Interviewer: A threonine in a loop of the target, a VOC domain-containing protein, touches both CDR2 and CDR3 of the starting nanobody. Here are the sequences.

Target: MTIRPFHVAFPVINLEETRYFYETILGCTVGRTSEHWIDFNLFGHQITAHLCSKNSHEVSVNLVDGKKVPVQHWGVILEMKEWQVLAEKLKASQITFVIEPYLRFKGEVGEQATMFFLDPSGNALEFKAFRDDQSIFAK

Starting nanobody: EVQLVESGGGLVQTGGSLRLSCTASGSISNIHRMGWYRQVPGTQYELVAGIFNYGFITYEDSVKGRFTISRDNAKNTLYLQMNSLKPEDTGMYYCAGLDLAALRWSWGQGTQVTVSS

Folding the sequences together gives this model.
């Protein structure tokens, strides 16, 4: 049984800078566009940037391994090799990470790779990979 | 938490030039996105120009070719060179950026730009 694509919409303050980030930096393909929104293919999932002229934005945060991270974030759990390729591409593109690529729970059940960064409008993204995919939904 | 202070605004005639400066209390290389915003009285803020650490620069359409954004990381300063000014450019100009250590936007107090006919 094939998992169906996920859909997320998010606000952005400028479509040109958003397209550059998602298409050129992150490697998404561009789908439908308008003057007010852009569809992206993020690893098989549809994400849609909506132009919003408002910029009022306190971000709720939690602590993760002693670092502040935005509560609201999205991303994909990738195969470990695919995650590593993305991490190297992002480092080479000189983006600034909220949490640089690293291993959580190293040596433990549920060991996972993670990284956090922001898009141009401050939306948070997290990409993860597990050492063993059986751990994704483990208790 | 970074603090931002603008300077360089003033009164100038149509066709004139101004250079705005925004000085940060800390390293601007750790601010995810820096930009200049403006507000004409009775309107919402609009992005005038933005600059990212990965080299992307964007301009609002009406200022392309007339305004130039730049940064000097050694001086922790963001600049906006405004040439060929028009009365429509009149407004309060703010420097802003997302502080990655605080995970919130920092805004300056603003500097007034007034362009006379």
């Amino acid at each position: 049984m094939t998992i169906r694509p996920f859909h997320v919409a998010f606000p952005v303050i400028n479509l040109e800078e958003t397209r550059y980030f998602y298409e050129t930096i992150l490697g998404c393909t561009v789908g439908r566009t308008s003057e007010h929104w852009i569809d992206f293919n993020l690893f098989g999932h549809q994400i849609t940037a909506h132009l919003c002229s408002k910029n009022s934005h306190e971000v709720s945060v939690n602590l993760v391994d002693g670092k502040k991270v935005p509560v609201q974030h999205w991303g994909v759990i990738l195969e470990m090799k695919e995650w590593q390729v993305l991490a190297e591409k992002l480092k080479a593109s000189q983006i600034t990470f909220v949490i640089e690529p690293y291993l959580r729970f190293k040596g433990e059940v549920g060991e996972q790779a993670t990284m956090f960064f922001l898009d141009p409008s401050g939306n948070a993204l997290e990409f993860k990979a597990f050492r063993d995919d059986q751990s994704i939904f483990a208790k | 938490e970074v603090q931002l202070v603008e300077s360089g605004g003033g009164l100038v005639q149509t066709g004139g030039s101004l250079r705005l400066s925004c000085t940060a209390s800390g390293s601007i290389s750790n601010i995810h996105r820096m930009g200049w915003y403006r507000q004409v009285p009775g309107t919402q803020y609009e992005l005038v120009a933005g600059i990212f650490n990965y080299g992307f620069i964007t301009y609002e359409d009406s200022v392309k070719g007339r305004f130039t954004i730049s940064r000097d990381n050694a001086k922790n300063t963001l600049y906006l060179q405004m040439n060929s000014l028009k009365p429509e450019d009149t407004g309060m100009y703010y420097c802003a950026g997302l502080d990655l250590a605080a995970l919130r936007w920092s805004w300056g107090q603003g500097t007034q730009v007034t362009v006379s006919s």

How should I read the results?

Designer: Every structure, and every rise, fall or tie in binding, is computed rather than measured. That threonine is the target's Thr96. Numbering runs sequentially along each chain, without an antibody scheme. Edits are always to the binder, and each mutant builds on the running best.

Interviewer: Does p.Asn53His with p.Leu103Met count as a gain of binding?

Designer: No, it is predicted to lose binding. In CDR2, His53 trades a hydrogen bond to target Thr96 for one to the Gln94 backbone. In CDR3, Met103 keeps target Pro70 and reaches Leu118, but gives up Val61, Lys68, Val69 and Val98. Either edit could be responsible.

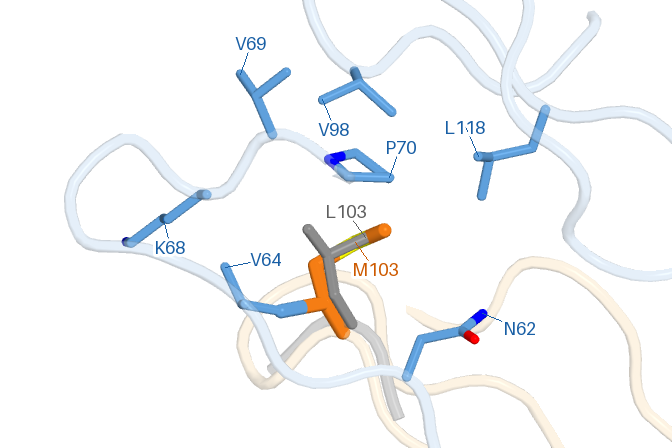
The p.Leu103Met edit near target Pro70, Val98 and Leu118, with the old side chain gray, the new one orange and target residues blue. These views use one predicted model apiece and draw its polar contacts as dashes; the text goes by what most predictions agree on, which may be fewer bonds.

Interviewer: Would p.Asn53Lys with p.Tyr54Ser bind less well than the running best?

Designer: Yes, far less well, by prediction. No reliable binding arrangement emerges. Originally Asn53 bonds to target Thr96 and Tyr54 rests against Tyr20, Phe21 and Ile95. Serine cannot cover that hydrophobic patch and lysine may fit poorly, but their effects are inseparable here.

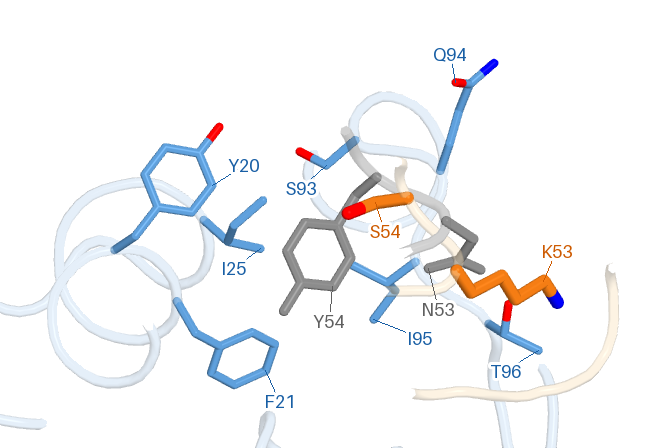
The p.Asn53Lys and p.Tyr54Ser edits, laid onto the earlier pose, near target Tyr20, Phe21, Ile95 and Thr96.

Interviewer: Assume p.Phe52Trp is introduced. Is binding predicted to drop?

Designer: Yes, steeply. Phe52 in CDR2 lies against target Glu17 and Pro120, whereas the tryptophan mutant has no dependable placement. The larger ring probably lacks room.

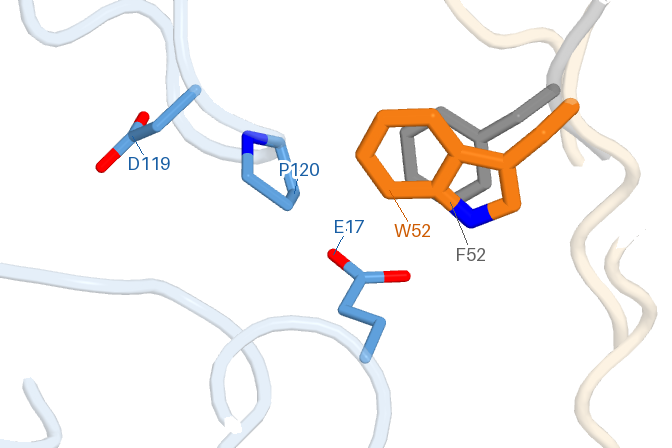
The p.Phe52Trp edit beside target Glu17, Asp119 and Pro120.

Interviewer: For deciding what to keep, should p.Asn53Ser bind worse than the running best?

Designer: No, it should bind better in the model, and it becomes the running best. Serine retains the hydrogen bond to target Thr96 and adds bonds to the backbone of Gln94 and Thr96. Its short side chain seems to let the hydroxyl nestle against that loop. Binder Thr58 also gains a bond to target Glu17.

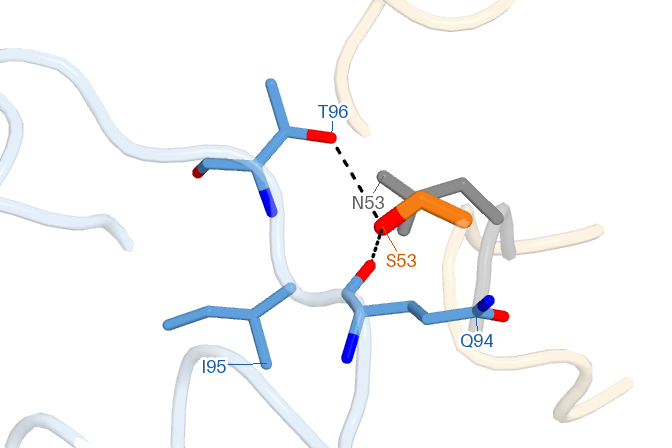
The p.Asn53Ser edit beside target Gln94, Ile95 and Thr96.

Interviewer: Is binding worse or better with p.His32Asn?

Designer: Worse, as computed. This CDR1 position still bonds to the target's Asp119 backbone but no longer leans on Leu118, and binder Ser53 loses its bond to the Thr96 backbone. Histidine apparently offers both a polar group and a useful packing surface.

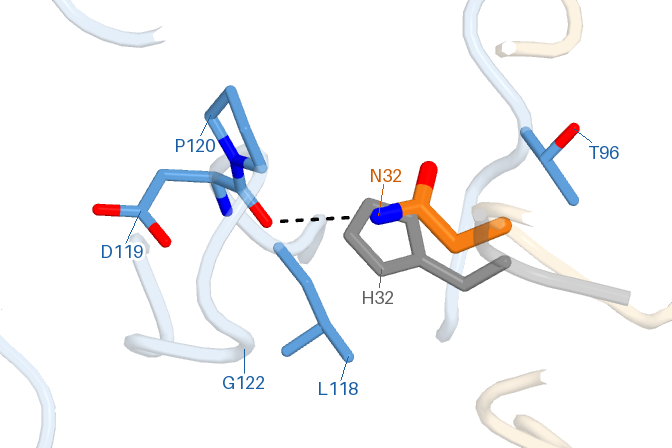
The p.His32Asn edit near target Leu118 and Asp119.

Interviewer: Is p.Tyr54Gly a gain-of-binding mutant?

Designer: No, the prediction is a loss. Tyrosine covers target Tyr20, Phe21, Ile25 and Ile95, while glycine only grazes Ser93, Gln94 and Ile95. Binder Phe52 picks up Phe21, but that seems a poor substitute for a ring filling the patch.

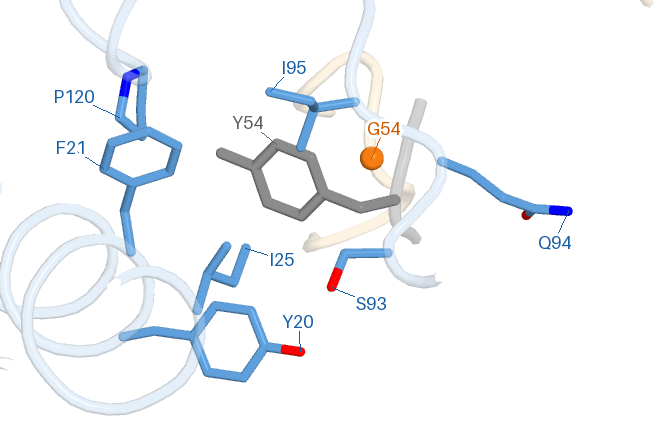
The p.Tyr54Gly edit near target Tyr20, Phe21, Ile25 and Ile95.

Interviewer: Would p.Arg104Gly bind less well than the running best?

Designer: Yes, it is expected to. Neither residue at this CDR3 position has a lasting target contact, so the contacts don't explain it. Glycine might make the loop too flexible.

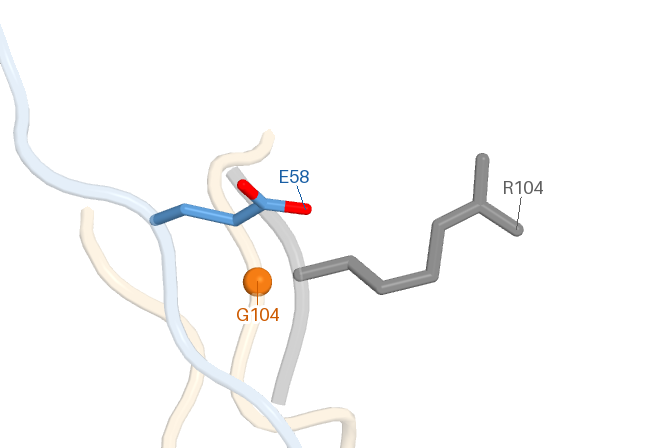
The p.Arg104Gly edit with target Glu58.

Interviewer: Suppose we introduce p.Ser53Leu. Does predicted binding fall?

Designer: Yes, sharply, and the model cannot place the binder with confidence. Leucine's side chain cannot make serine's hydrogen bonds to target Gln94 and Thr96, and its bulk may crowd that loop.

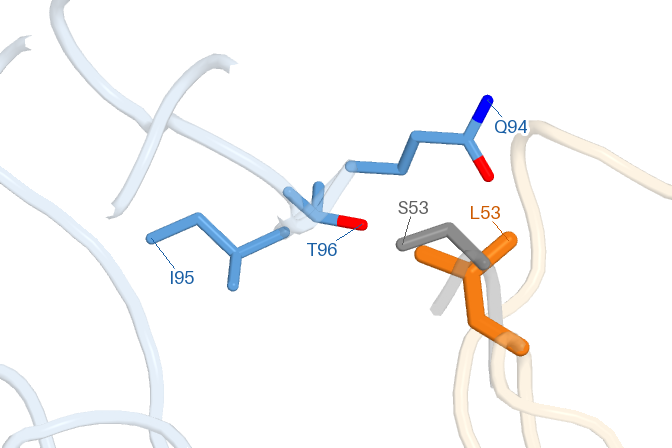
The p.Ser53Leu edit beside target Gln94, Ile95 and Thr96.

Interviewer: Should p.Phe56Leu rank below the running best?

Designer: Yes, far below in predicted binding. Phe56 in CDR2 spans Glu16, Glu17 and Tyr20 on a target helix. Leucine misses Glu16, and binder Ser53 loses its bond to the Thr96 backbone. A broad, flat ring may brace CDR2 in a way leucine cannot.

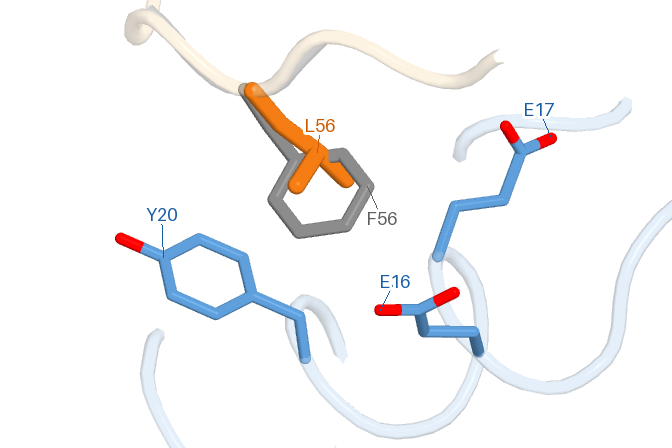
The p.Phe56Leu edit against target Glu16, Glu17 and Tyr20.

Interviewer: Is binding worse or better with p.Ala102Ile and p.Trp105Tyr together?

Designer: Better, by prediction, so both carry forward. In CDR3, Ala102 only brushes target Lys68, and Trp105 brushes His57. Neither replacement holds a steady contact, and binder Leu98 loosens from target Leu118. The contacts don't account for the gain, and neither edit can take sole credit.

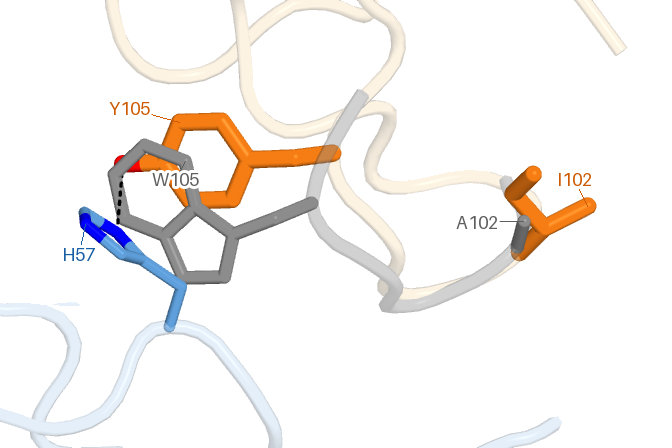
The p.Ala102Ile and p.Trp105Tyr edits with target His57.

Interviewer: Does p.Ser29Asp with p.Arg33Tyr gain binding?

Designer: No, it is predicted to lose heavily, with no trustworthy arrangement. In CDR1, Ser29 has a backbone hydrogen bond with target Thr96, and Arg33 a salt bridge with Glu17. Losing the positive charge is a plausible cause, though the aspartate may contribute.

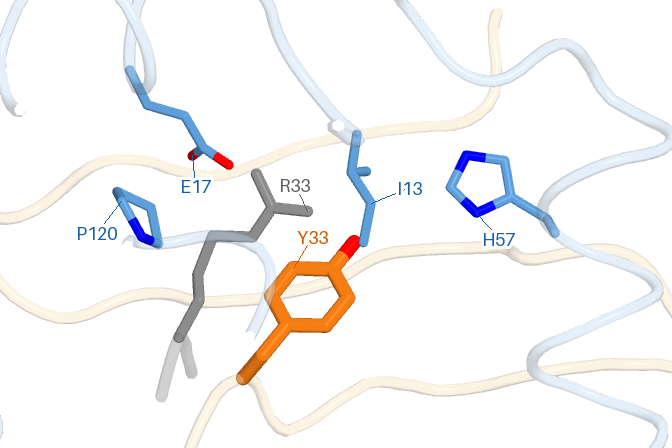
The p.Arg33Tyr edit near target Ile13, Glu17 and Pro120.

Interviewer: Would p.Ile31Pro with p.Tyr105Phe bind less well than the running best?

Designer: Yes, in the model. Position 31 in CDR1 just skims target Thr96 either way. Phe105 gains contact with target His57, while binder Leu103 leaves Val98. Proline could strain CDR1, but this pair doesn't isolate the cause.

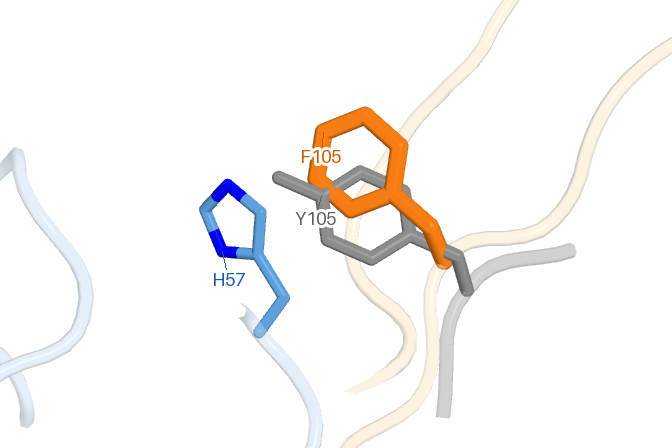
The p.Tyr105Phe edit beside target His57.

Interviewer: Assume p.Leu98Tyr is introduced. Is binding predicted to drop?

Designer: No, it is predicted to stay about level, and the running best stands. Tyrosine in CDR3 settles against target Leu118, which leucine hardly reaches, but binder Leu103 loses target Val98. The changes may cancel.

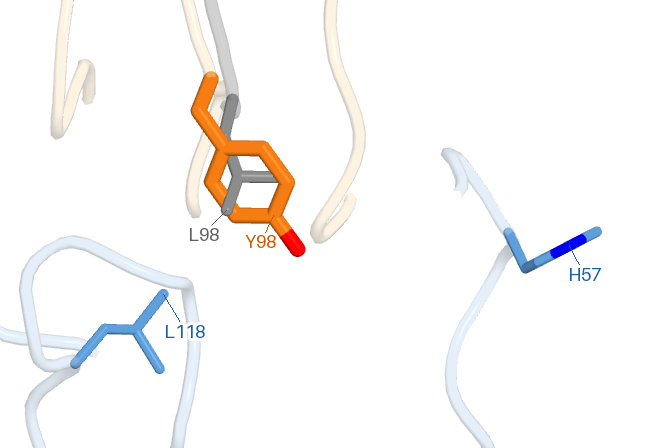
The p.Leu98Tyr edit near target His57 and Leu118.

Interviewer: With selection in mind, should p.Leu100Val bind worse than the running best?

Designer: No, it is expected to bind better, and it becomes the running best. Valine in CDR3 keeps target Thr96 and Val98 while letting go of Leu118. The shorter side chain may sit more comfortably against the loop, though the contacts alone don't show why.

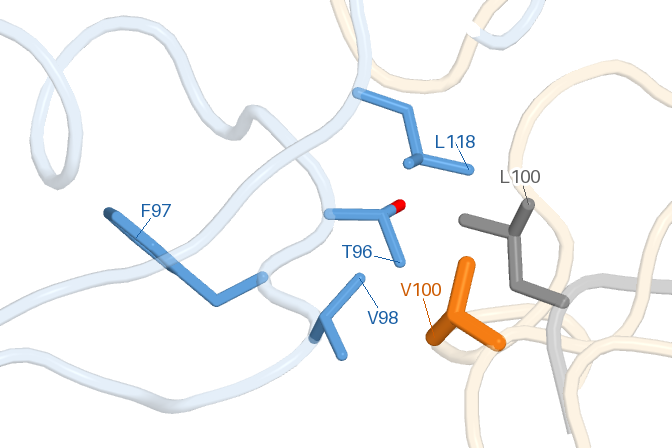
The p.Leu100Val edit near target Thr96, Val98 and Leu118.

Interviewer: Is binding worse or better with p.His32Ile and p.Tyr54Met?

Designer: Much worse, as modelled. Ile32 keeps target Leu118 but loses the bond to the Asp119 backbone. Met54 touches the same hydrophobic residues as tyrosine, yet binder Ser53 loses its bonds to target Gln94 and Thr96. Preserving greasy contacts seems insufficient, though either edit could be disrupting the polar ones.

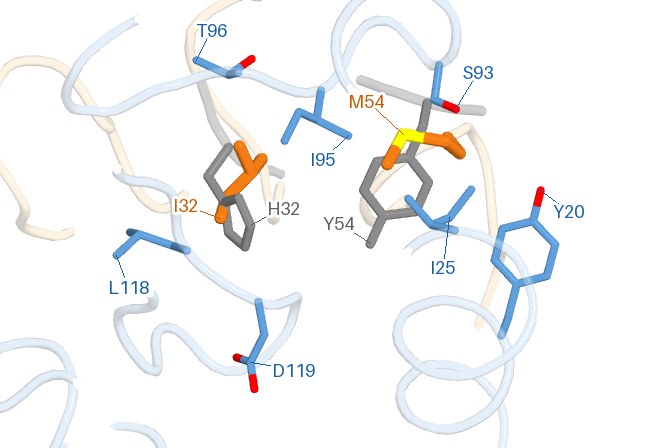
The p.His32Ile and p.Tyr54Met edits near target Tyr20, Ile95, Leu118 and Asp119.

Interviewer: Does p.Phe52Met with p.Ser53Thr count as a gain of binding?

Designer: No, a loss is predicted. Met52 retains target Pro120 but not Glu17, and Thr53 bonds to the Gln94 backbone but not to Thr96. The binder shifts, with His32 moving its bond from the backbone of target Asp119 to that of Leu118. Either substitution might unsettle a close fit.

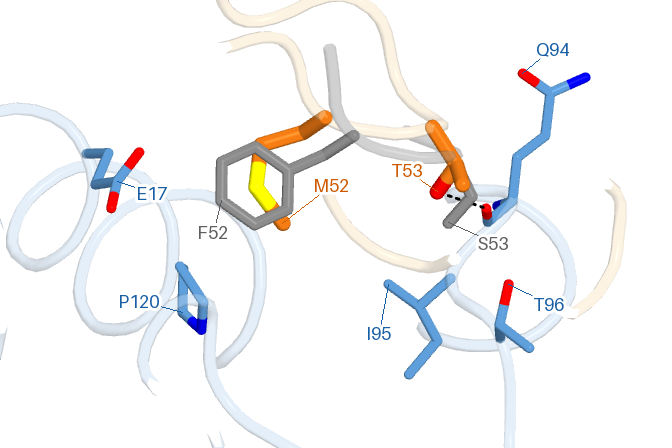
The p.Phe52Met and p.Ser53Thr edits near target Glu17, Gln94, Thr96 and Pro120.

Interviewer: Which design is best overall?

Designer: The one carrying p.Asn53Ser, p.Leu100Val, p.Ala102Ile and p.Trp105Tyr. It is predicted to bind far better than the start, with a confidently modelled interface.

Final nanobody: EVQLVESGGGLVQTGGSLRLSCTASGSISNIHRMGWYRQVPGTQYELVAGIFSYGFITYEDSVKGRFTISRDNAKNTLYLQMNSLKPEDTGMYYCAGLDVAILRYSWGQGTQVTVSS

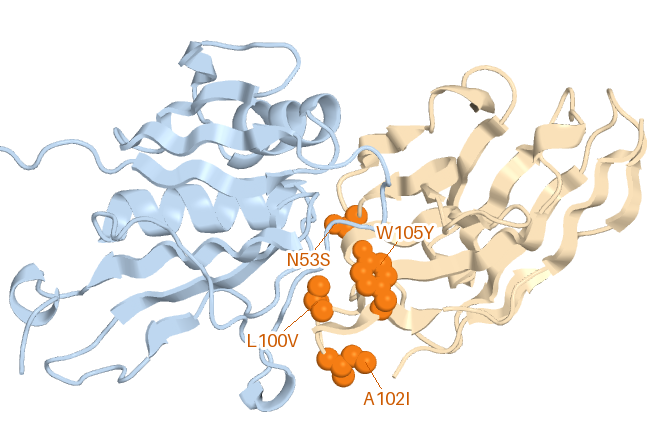
The whole final complex, target pale blue and binder pale orange, with side chains that differ from the start as orange spheres.

Interviewer: What does this target want from a binder?

Designer: The predictions favor a closely fitted CDR2. That means a small hydroxyl, Ser53, bonding to the target's Gln94 and Thr96, and aromatic rings around it: Phe52 against Glu17 and Pro120, Tyr54 over the Tyr20, Phe21, Ile25 and Ile95 patch, and Phe56 along the helix.

In CDR1 they favor His32, which meets both target Leu118 and the Asp119 backbone, and probably a positive Arg33 opposite Glu17. In CDR3 they favor compact, hydrophobic Val100 against target Thr96 and Val98, with Ile102 and Tyr105 supported only as a pair.

They argue against bulk at binder position 53, tryptophan at 52, stripping the rings from 54 or 56, and glycine at 104, even though that position has no steady contact with the target.